Scientist: The target is Helix-hairpin-helix DNA-binding motif class 1 domain-containing protein, from Gammaproteobacteria.

Target sequence: MVKLLKRMLFLVSLLGSGLLFAEPVNVNTADAAQIAIALDGIGMTKAEEIVRYRETHGPFLSTDDLLKVKGIGEKTVEKNRENIEFQHDPGPQ

Starting minibinder: SPPPVFPDEIINQFENLFDNLLIGITSPGPERRRAIAGALKSADIIENHIERERDELDERKGEDTEEEEEELELAELVVALAKAILAVLRALA

Structure prediction before any mutation:
């Protein structure tokens, strides 16, 4: 495992100092790839479930709604809480 | 004897992840987009495996699991670095 870490750090060095820190991801508008990249412990499988859930049940309003998605538990939500954004309130205009 | 934390099929996914990230860093255009997709697929497989191993480790509470926990922590760090690289690559794509 240490050898894999060293190889990954080498790849980071190829990008130089230009690494971008992840901004919060909007789980109502981002695609599955963006969600998977931004959220720790959520890969493409779970990110696709997130997208499918919002398409069938409407937009997420809170972390409680995310807990309803298969494979997403409190532990996963808590470690990502600061990186999860829902959407600005569109409200009736 | 107990199976390794990472069987050969998962080690192959780490190798695929590394190879795709290197391609994504060095090759613009459609190749970068394909490399991003391939890396995301491997990362998903790896993350799902890590979750299963952590669940099994939690069931063995009270046993000596320090070495397995260290391997999982290193693997999680490797995946986190890969996702940081993927965020940059996706911004460039």
């Amino acid at each position: 495992m240490v050898k894999l870490l060293k190889r990954m750090l080498f790849l980071v060095s190829l990008l130089g100092s230009g690494l971008l820190f992840a901004e919060p991801v909007n789980v109502n508008t981002a695609d599955a790839a963006q969600i998977a990249i931004a959220l720790d412990g959520i890969g493409m499988t779970k990110a696709e479930e997130i997208v499918r859930y919002r398409e069938t049940h409407g937009p997420f309003l809170s972390t409680d709604d995310l807990l309803k998605v298969k494979g997403i538990g409190e532990k996963t939500v808590e470690k990502n809480r600061e990186n999860i954004e829902f959407q600005h309130d569109p409200g009736p205009q | 004897s107990p199976p390794p934390v990472f069987p050969d099929e998962i080690i192959n996914q780490f190798e695929n992840l590394f190879d795709n990230l290197l391609i994504g860093i060095t090759s613009p255009g459609p190749e970068r987009r394909r490399a991003i997709a391939g890396a995301l697929k491997s990362a998903d497989i790896i993350e799902n495996h890590i979750e299963r191993e952590r669940d099994e480790l939690d069931e063995r509470k009270g046993e000596d699991t320090e070495e397995e926990e260290e391997e999982l922590e290193l693997a999680e760090l490797v995946v986190a670095l890969a996702k940081a690289i993927l965020a940059v690559l996706r911004a460039l794509a």

The structures and changes in binding discussed here are all computed predictions, not measurements.

The first trial changes the binder with L21M in helix 1 and L86M in helix 3. What happens?

Colleague: Predicted binding is much weaker. In the parent, L21 lies against target M8 and L11, and L86 against target I37. With both methionines, the binder cannot be placed reliably. Flexible chains may fill these spots less well than branched leucine, though either change could be responsible.

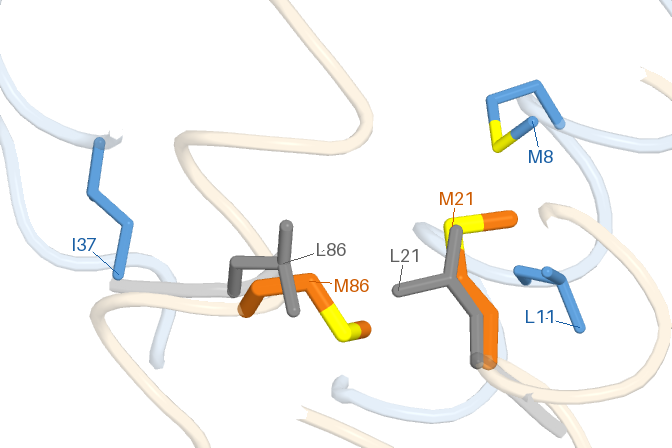
L21M and L86M are overlaid on the parent's pose near target M8, L11 and I37, with old side chains gray, new ones orange and target residues blue. The close-ups each come from a single predicted structure, whose polar contacts are dashed; some don't hold up in repeat predictions, and the text doesn't count them.

Scientist: What about L74I and A82I, both in helix 3?

Colleague: That variant is predicted to bind much more weakly. L74 touches target M1 and A82 touches target M8, but with the isoleucines no dependable pose emerges. Isoleucine branches close to the backbone and might crowd the helix, especially where it replaces a small alanine.

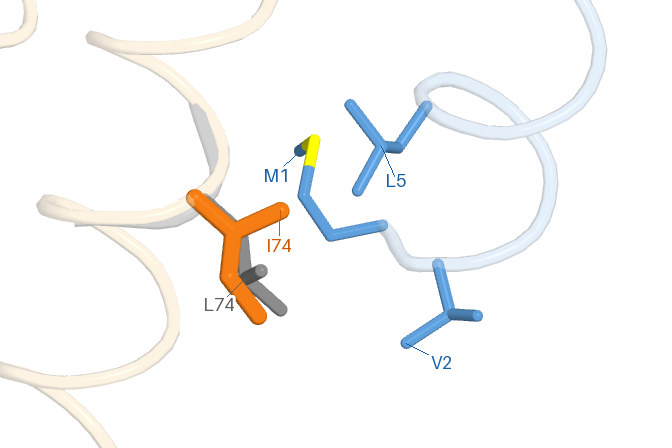
L74I is overlaid on the parent's pose beside target M1, V2 and L5.

Scientist: Next come E47H and E51Y in helix 2, with I85L in helix 3.

Colleague: Predicted binding is far weaker, and the pose is uncertain. In the parent, E47 hydrogen-bonds to the backbone of target G41, E51 forms a salt bridge with target K46, and I85 nestles among target M8, L11, V12 and L15. Tyrosine cannot keep that charge pair, which may be part of the cost.

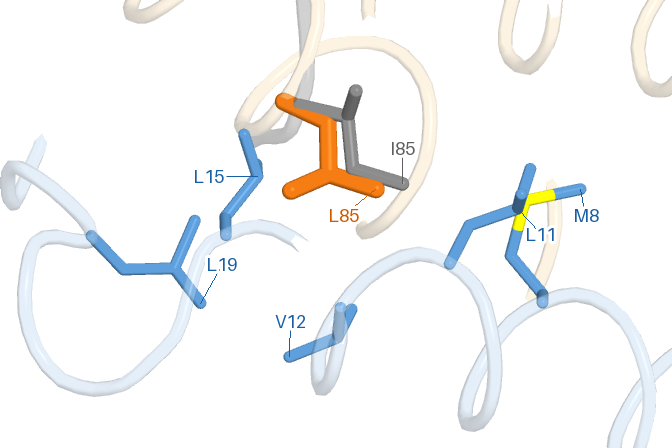
I85L is overlaid on the parent's pose among target M8, L11, V12, L15 and L19.

Scientist: How do E15T in helix 1 and V88I in helix 3 fare?

Colleague: The variant is predicted to bind more weakly. E15's salt bridge with target R7 disappears, and the short, neutral threonine only grazes target M8. V88 rests against target L15, L19 and L20, whereas isoleucine finds no lasting contact. The binder also shifts, loosening helix 1, so the damage may reach beyond either position.

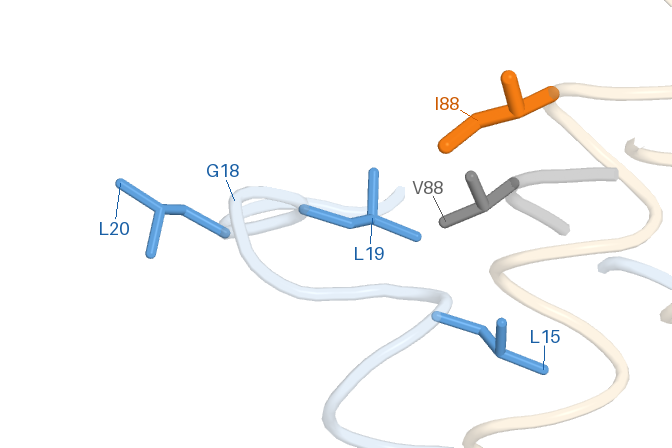
V88I is shown with target L15, G18, L19 and L20.

Scientist: Suppose helix 2 takes E47D and E51K.

Colleague: Much weaker binding is predicted, with no trustworthy placement. Aspartate keeps the negative charge near target D40 but has less reach toward the backbone of target G41. Lysine at 51 would face target K46 with a like charge, plausibly turning attraction into repulsion.

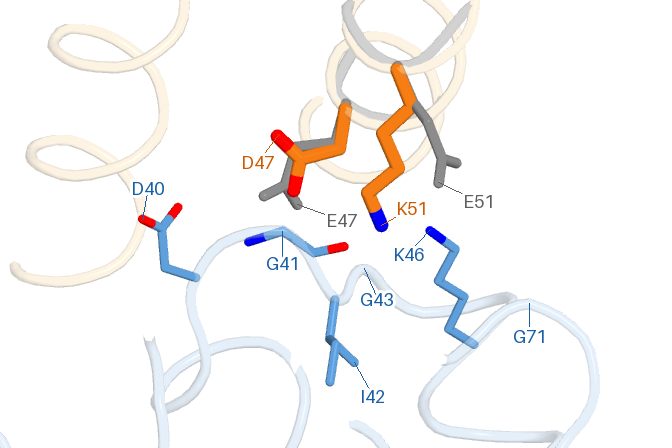
E47D and E51K are overlaid on the parent's pose near target D40, G41, I42, G43, K46 and G71.

Scientist: And I11L in helix 1 with R90Y in helix 3?

Colleague: This design is predicted to bind more tightly, and it becomes the parent. R90 has a salt bridge with target D31 and touches target I37. Tyrosine hydrogen-bonds to D31 instead and lies across target A33, Q34 and I37, so its ring may add packing while its hydroxyl keeps a polar link. Binder position 11 goes from no stable contact to brushing target L4, and may also contribute.

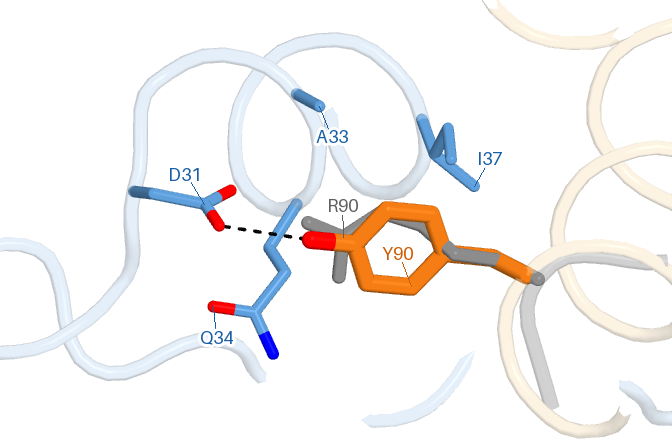
R90Y is shown with target D31, A33, Q34 and I37.

Scientist: On that parent, what do E15T and A87L do?

Colleague: They leave predicted binding much weaker. In helix 3, leucine at 87 reaches target A22 and I37, where alanine only skims I37. But threonine forfeits the bridge to target R7, and binder F14 loses target M1 and L4. The loosening of helix 1 seems to outweigh the added packing.

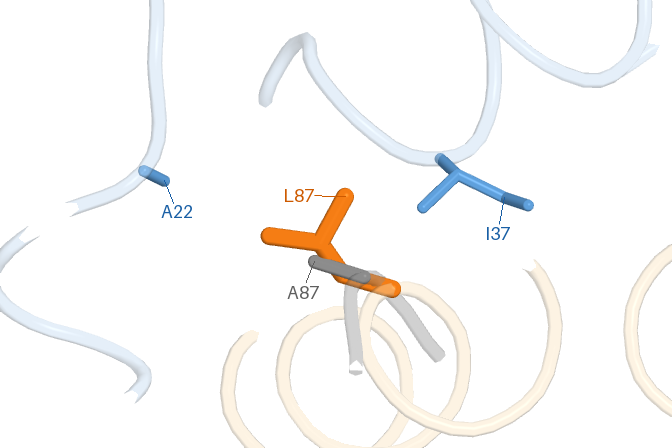
A87L is shown beside target A22 and I37.

Scientist: The next trial pairs N48L in helix 2 with A84L in helix 3.

Colleague: Predicted binding is about the same, so the parent stays. Position 48 goes from grazing target T45 to grazing T45 and K46, while 84 trades a faint contact with target L19 for one with L20. Neither leucine buries much, it seems. A salt bridge appears between binder D58 and target K75 without a net benefit.

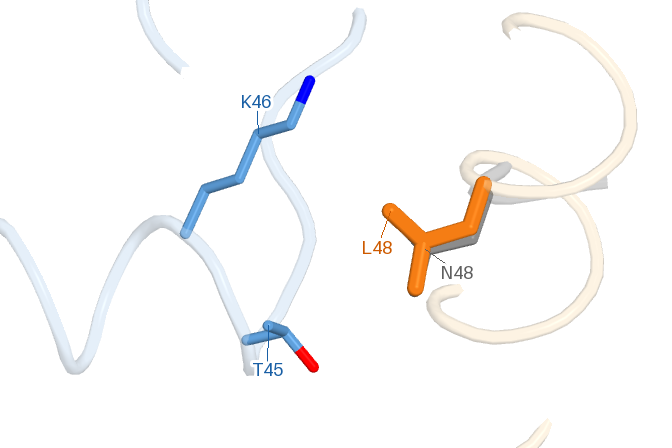
N48L is shown beside target T45 and K46.

Scientist: What comes of A75G and A91R, both in helix 3?

Colleague: Predicted binding is stronger, and both changes pass into the new parent. A91 has no consistent contact, but arginine reaches target L20, presumably using the hydrocarbon part of its long chain. Glycine gives up most of alanine's contact with target M1, so any benefit there is unexplained. The bridge from binder D58 to target K75 appears here too.

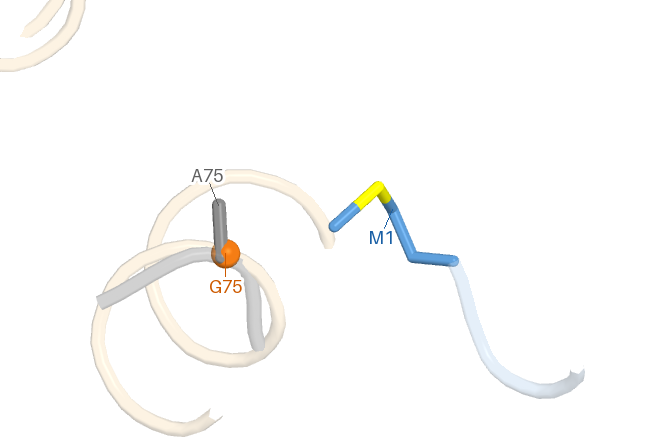
A75G is shown beside target M1.

Scientist: Now take F6W in the opening loop, with L77M and A82G in helix 3.

Colleague: Predicted binding is essentially unchanged, and the parent is kept. Tryptophan meets target M1 as phenylalanine does, and methionine meets target L5 as leucine does. Glycine at 82 retains only a trace of contact with target M8, and binder R91 loses target L20. The swaps appear tolerated together but bring no new partners.

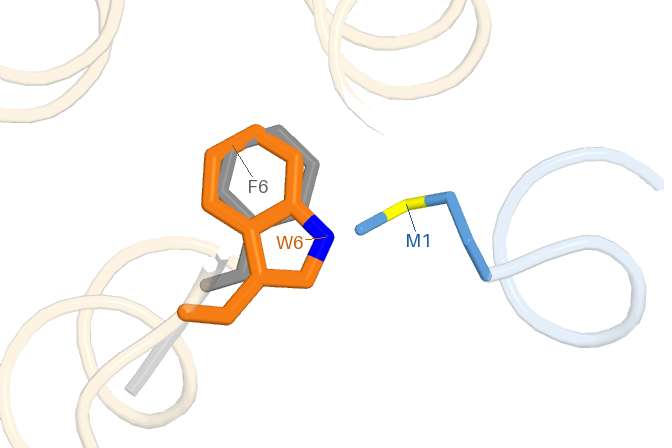
F6W is shown beside target M1.

Scientist: How about F18H and L22E in helix 1, plus I85M in helix 3?

Colleague: The resulting design is predicted to bind more tightly and takes over as the parent. F18 lies against target R7 and L11. Histidine keeps both, touches target M8 and adds a hydrogen bond to R7, which phenylalanine's ring cannot form. Glutamate at 22 still touches target L11, as leucine does. Methionine at 85 keeps isoleucine's partners, target L11, V12 and L15, and also reaches M8. The gain belongs to the changes as a set.

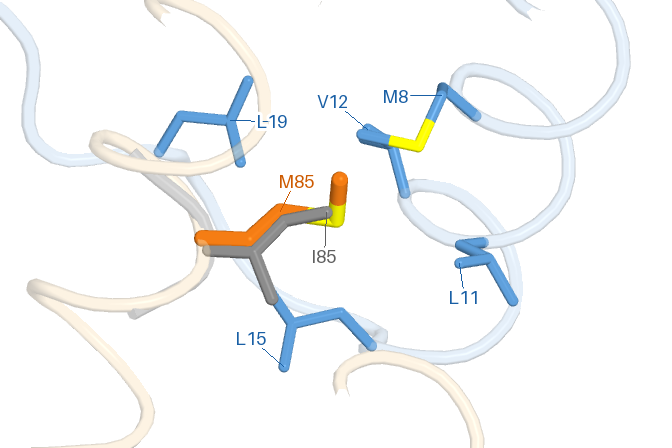
I85M is shown among target M8, L11, V12, L15 and L19.

Scientist: From there, what about E15M, with D44L in helix 2?

Colleague: Predicted binding becomes far weaker, and the binder has no convincing pose. In the parent, D44 hydrogen-bonds to the backbone of target M44 and T45 and to T45's side chain. An aspartate suits such exposed backbone groups at the start of a helix, and leucine cannot bond to them. Methionine also removes the charge that pairs with target R7.

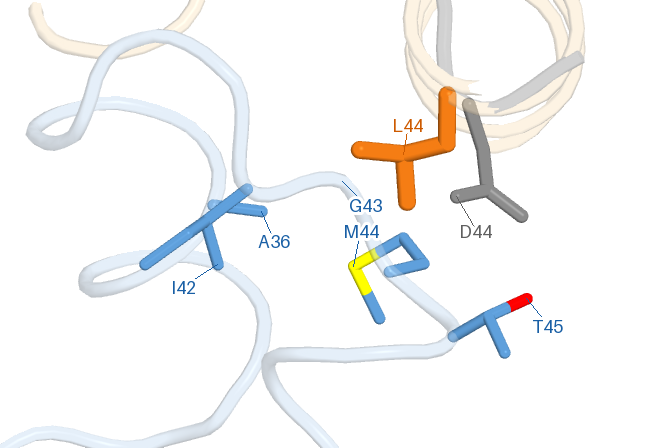
D44L is overlaid on the parent's pose near target A36, I42, G43, M44 and T45.

Scientist: Then there is H18F, together with V78I and Y90R in helix 3.

Colleague: This one is predicted to bind much more weakly. Phenylalanine adds contact with target L4 but loses the hydrogen bond to target R7. Isoleucine at 78 keeps target L4 and L5 but loses valine's contact with M8. Arginine regains the salt bridge with target D31 while surrendering tyrosine's packing against target A33, Q34 and I37.

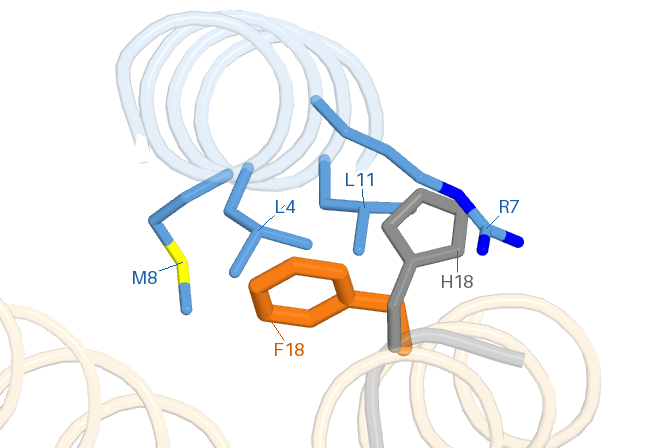
H18F is shown with target L4, R7, M8 and L11.

Scientist: What if helix 3 carries A80Q and A82R?

Colleague: Predicted binding is much weaker, with no reliable pose. A80 only brushes target F21, and A82 target M8. Longer polar chains may not fit beside these hydrophobic residues. Position 82 tolerates glycine, while the variants with isoleucine or arginine lose their pose, which suggests limited room.

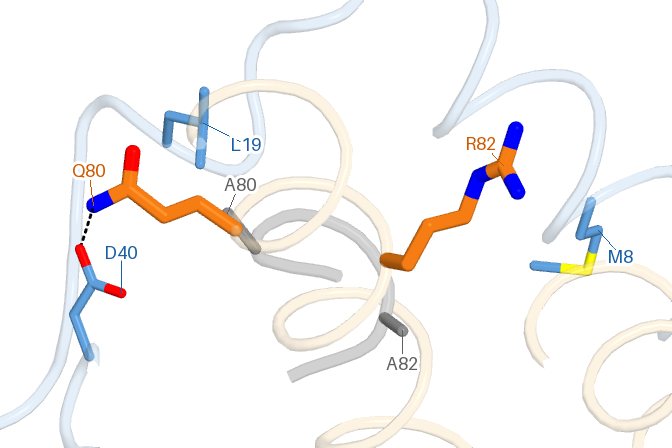
A80Q and A82R are overlaid on the parent's pose near target M8, L19 and D40.

Scientist: Consider L40F in helix 2, with K83N and A87G in helix 3.

Colleague: The variant is predicted to bind far more weakly. Phenylalanine keeps leucine's partners, target A33, I37 and M44. K83, however, hydrogen-bonds to the backbone of target A36, L39 and I42, and the shorter, uncharged asparagine keeps only the contact with I37. Glycine at 87 also loses target L20. The missing lysine bonds are a likely cost, though they aren't isolated.

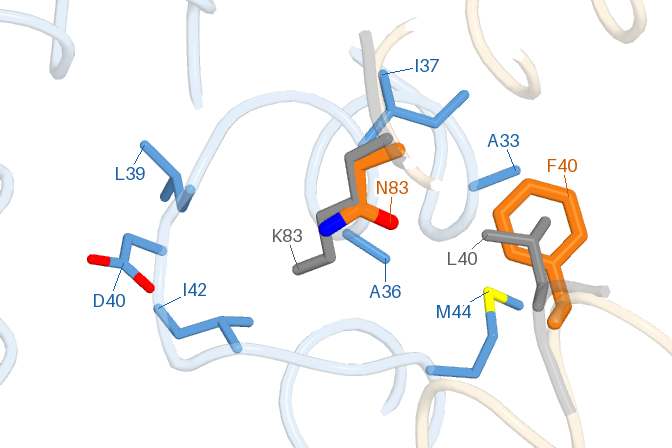
K83N and L40F are shown with target A33, A36, I37, L39, D40, I42 and M44.

Scientist: And H18F alongside E53I in helix 2?

Colleague: Much weaker binding is predicted. Position 53 has no persistent target contact either way, while position 18 again loses its hydrogen bond to target R7. As in the other H18F trial, binder F14, L21 and L77 lose target M1, M8 and L5, respectively, and new salt bridges from binder D19 and E22 to R7 don't compensate. The repetition suggests that histidine matters in this parent, although E53I could affect the binder itself.

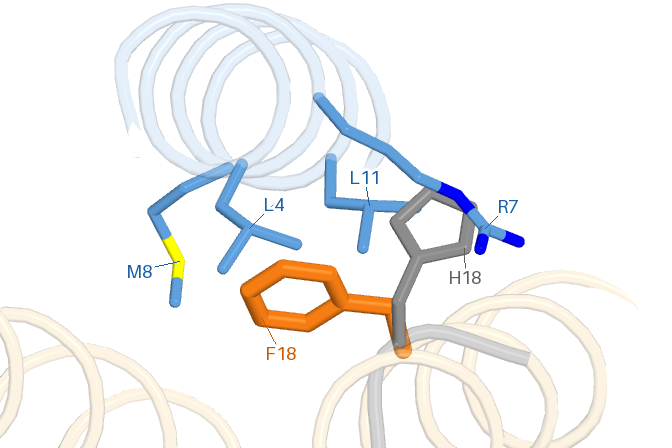
H18F is shown beside target L4, R7, M8 and L11.

Scientist: What do E15Q and H18R give?

Colleague: Predicted binding is weaker. Glutamine loses the salt bridge with target R7 and finds no regular partner. Arginine at 18 touches target L4 and R7, but gives up histidine's hydrogen bond and its contacts with target M8 and L11. Its positive charge may also sit poorly beside R7, even though binder E22 now pairs with that residue.

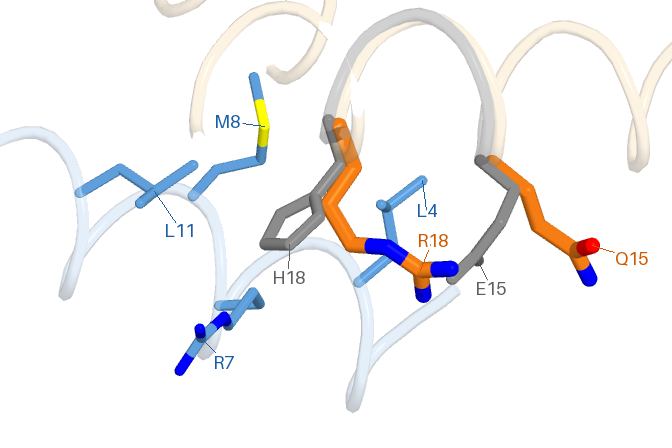
H18R and E15Q are shown with target L4, R7, M8 and L11.

Scientist: How does E51Q with L74F turn out?

Colleague: It is predicted to bind more weakly. Glutamine reduces the salt bridge with target K46 to a glancing touch. Phenylalanine keeps target M1 and reaches L5, but binder L77 and V78 lose L5, so the ring may simply displace its neighbors.

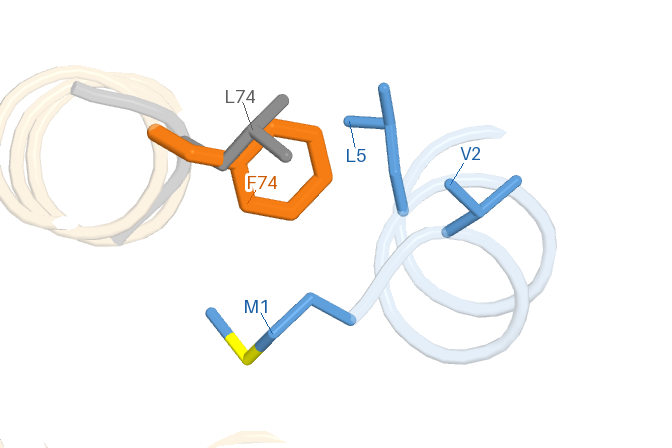
L74F is shown with target M1, V2 and L5.

Scientist: Which design is best overall?

Colleague: The one carrying I11L, F18H, L22E, A75G, I85M, R90Y and A91R. It has a confidently modelled interface and is predicted to bind much more tightly than the starting design.

Its sequence is: SPPPVFPDEILNQFENLHDNLEIGITSPGPERRRAIAGALKSADIIENHIERERDELDERKGEDTEEEEEELELGELVVALAKAMLAVLYRLA

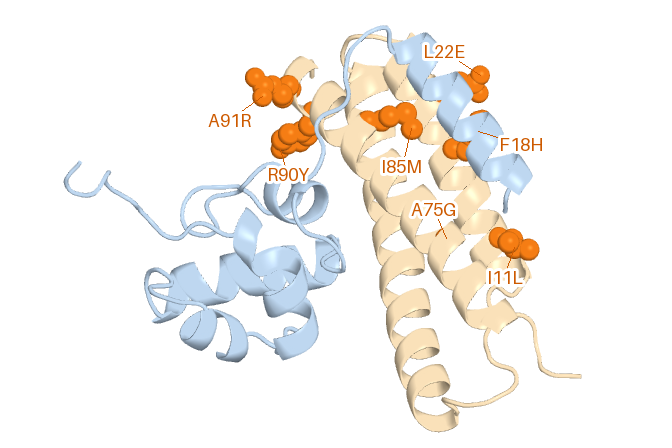
The whole final complex is shown with the target pale blue, the binder pale orange and side chains that differ from the start as orange spheres.

Scientist: So what does this target want from a binder?

Colleague: The predictions favor hydrophobic cover along the target's first helix and the loop after it, from M1 to L20. Binder F14, L21, I25, L74, L77, V78, L81, M85 and V88 supply much of it, helped by the long chain of R91. Binder L40 and L86 cover target I37, as does Y90, whose hydroxyl can also bond to target D31.

Around that packing, they favor well-matched polar groups on the binder: E15 and H18 at target R7, E51 opposite target K46, and D44, E47 and K83 bonding to the target's backbone between A36 and T45.

Because the changes come in groups, each preference is an inference. The predictions argue against removing the acids at binder positions 15, 44 and 51, shortening K83, putting bulk at 82, or trading a hydrogen bond or salt bridge for extra hydrophobic contact.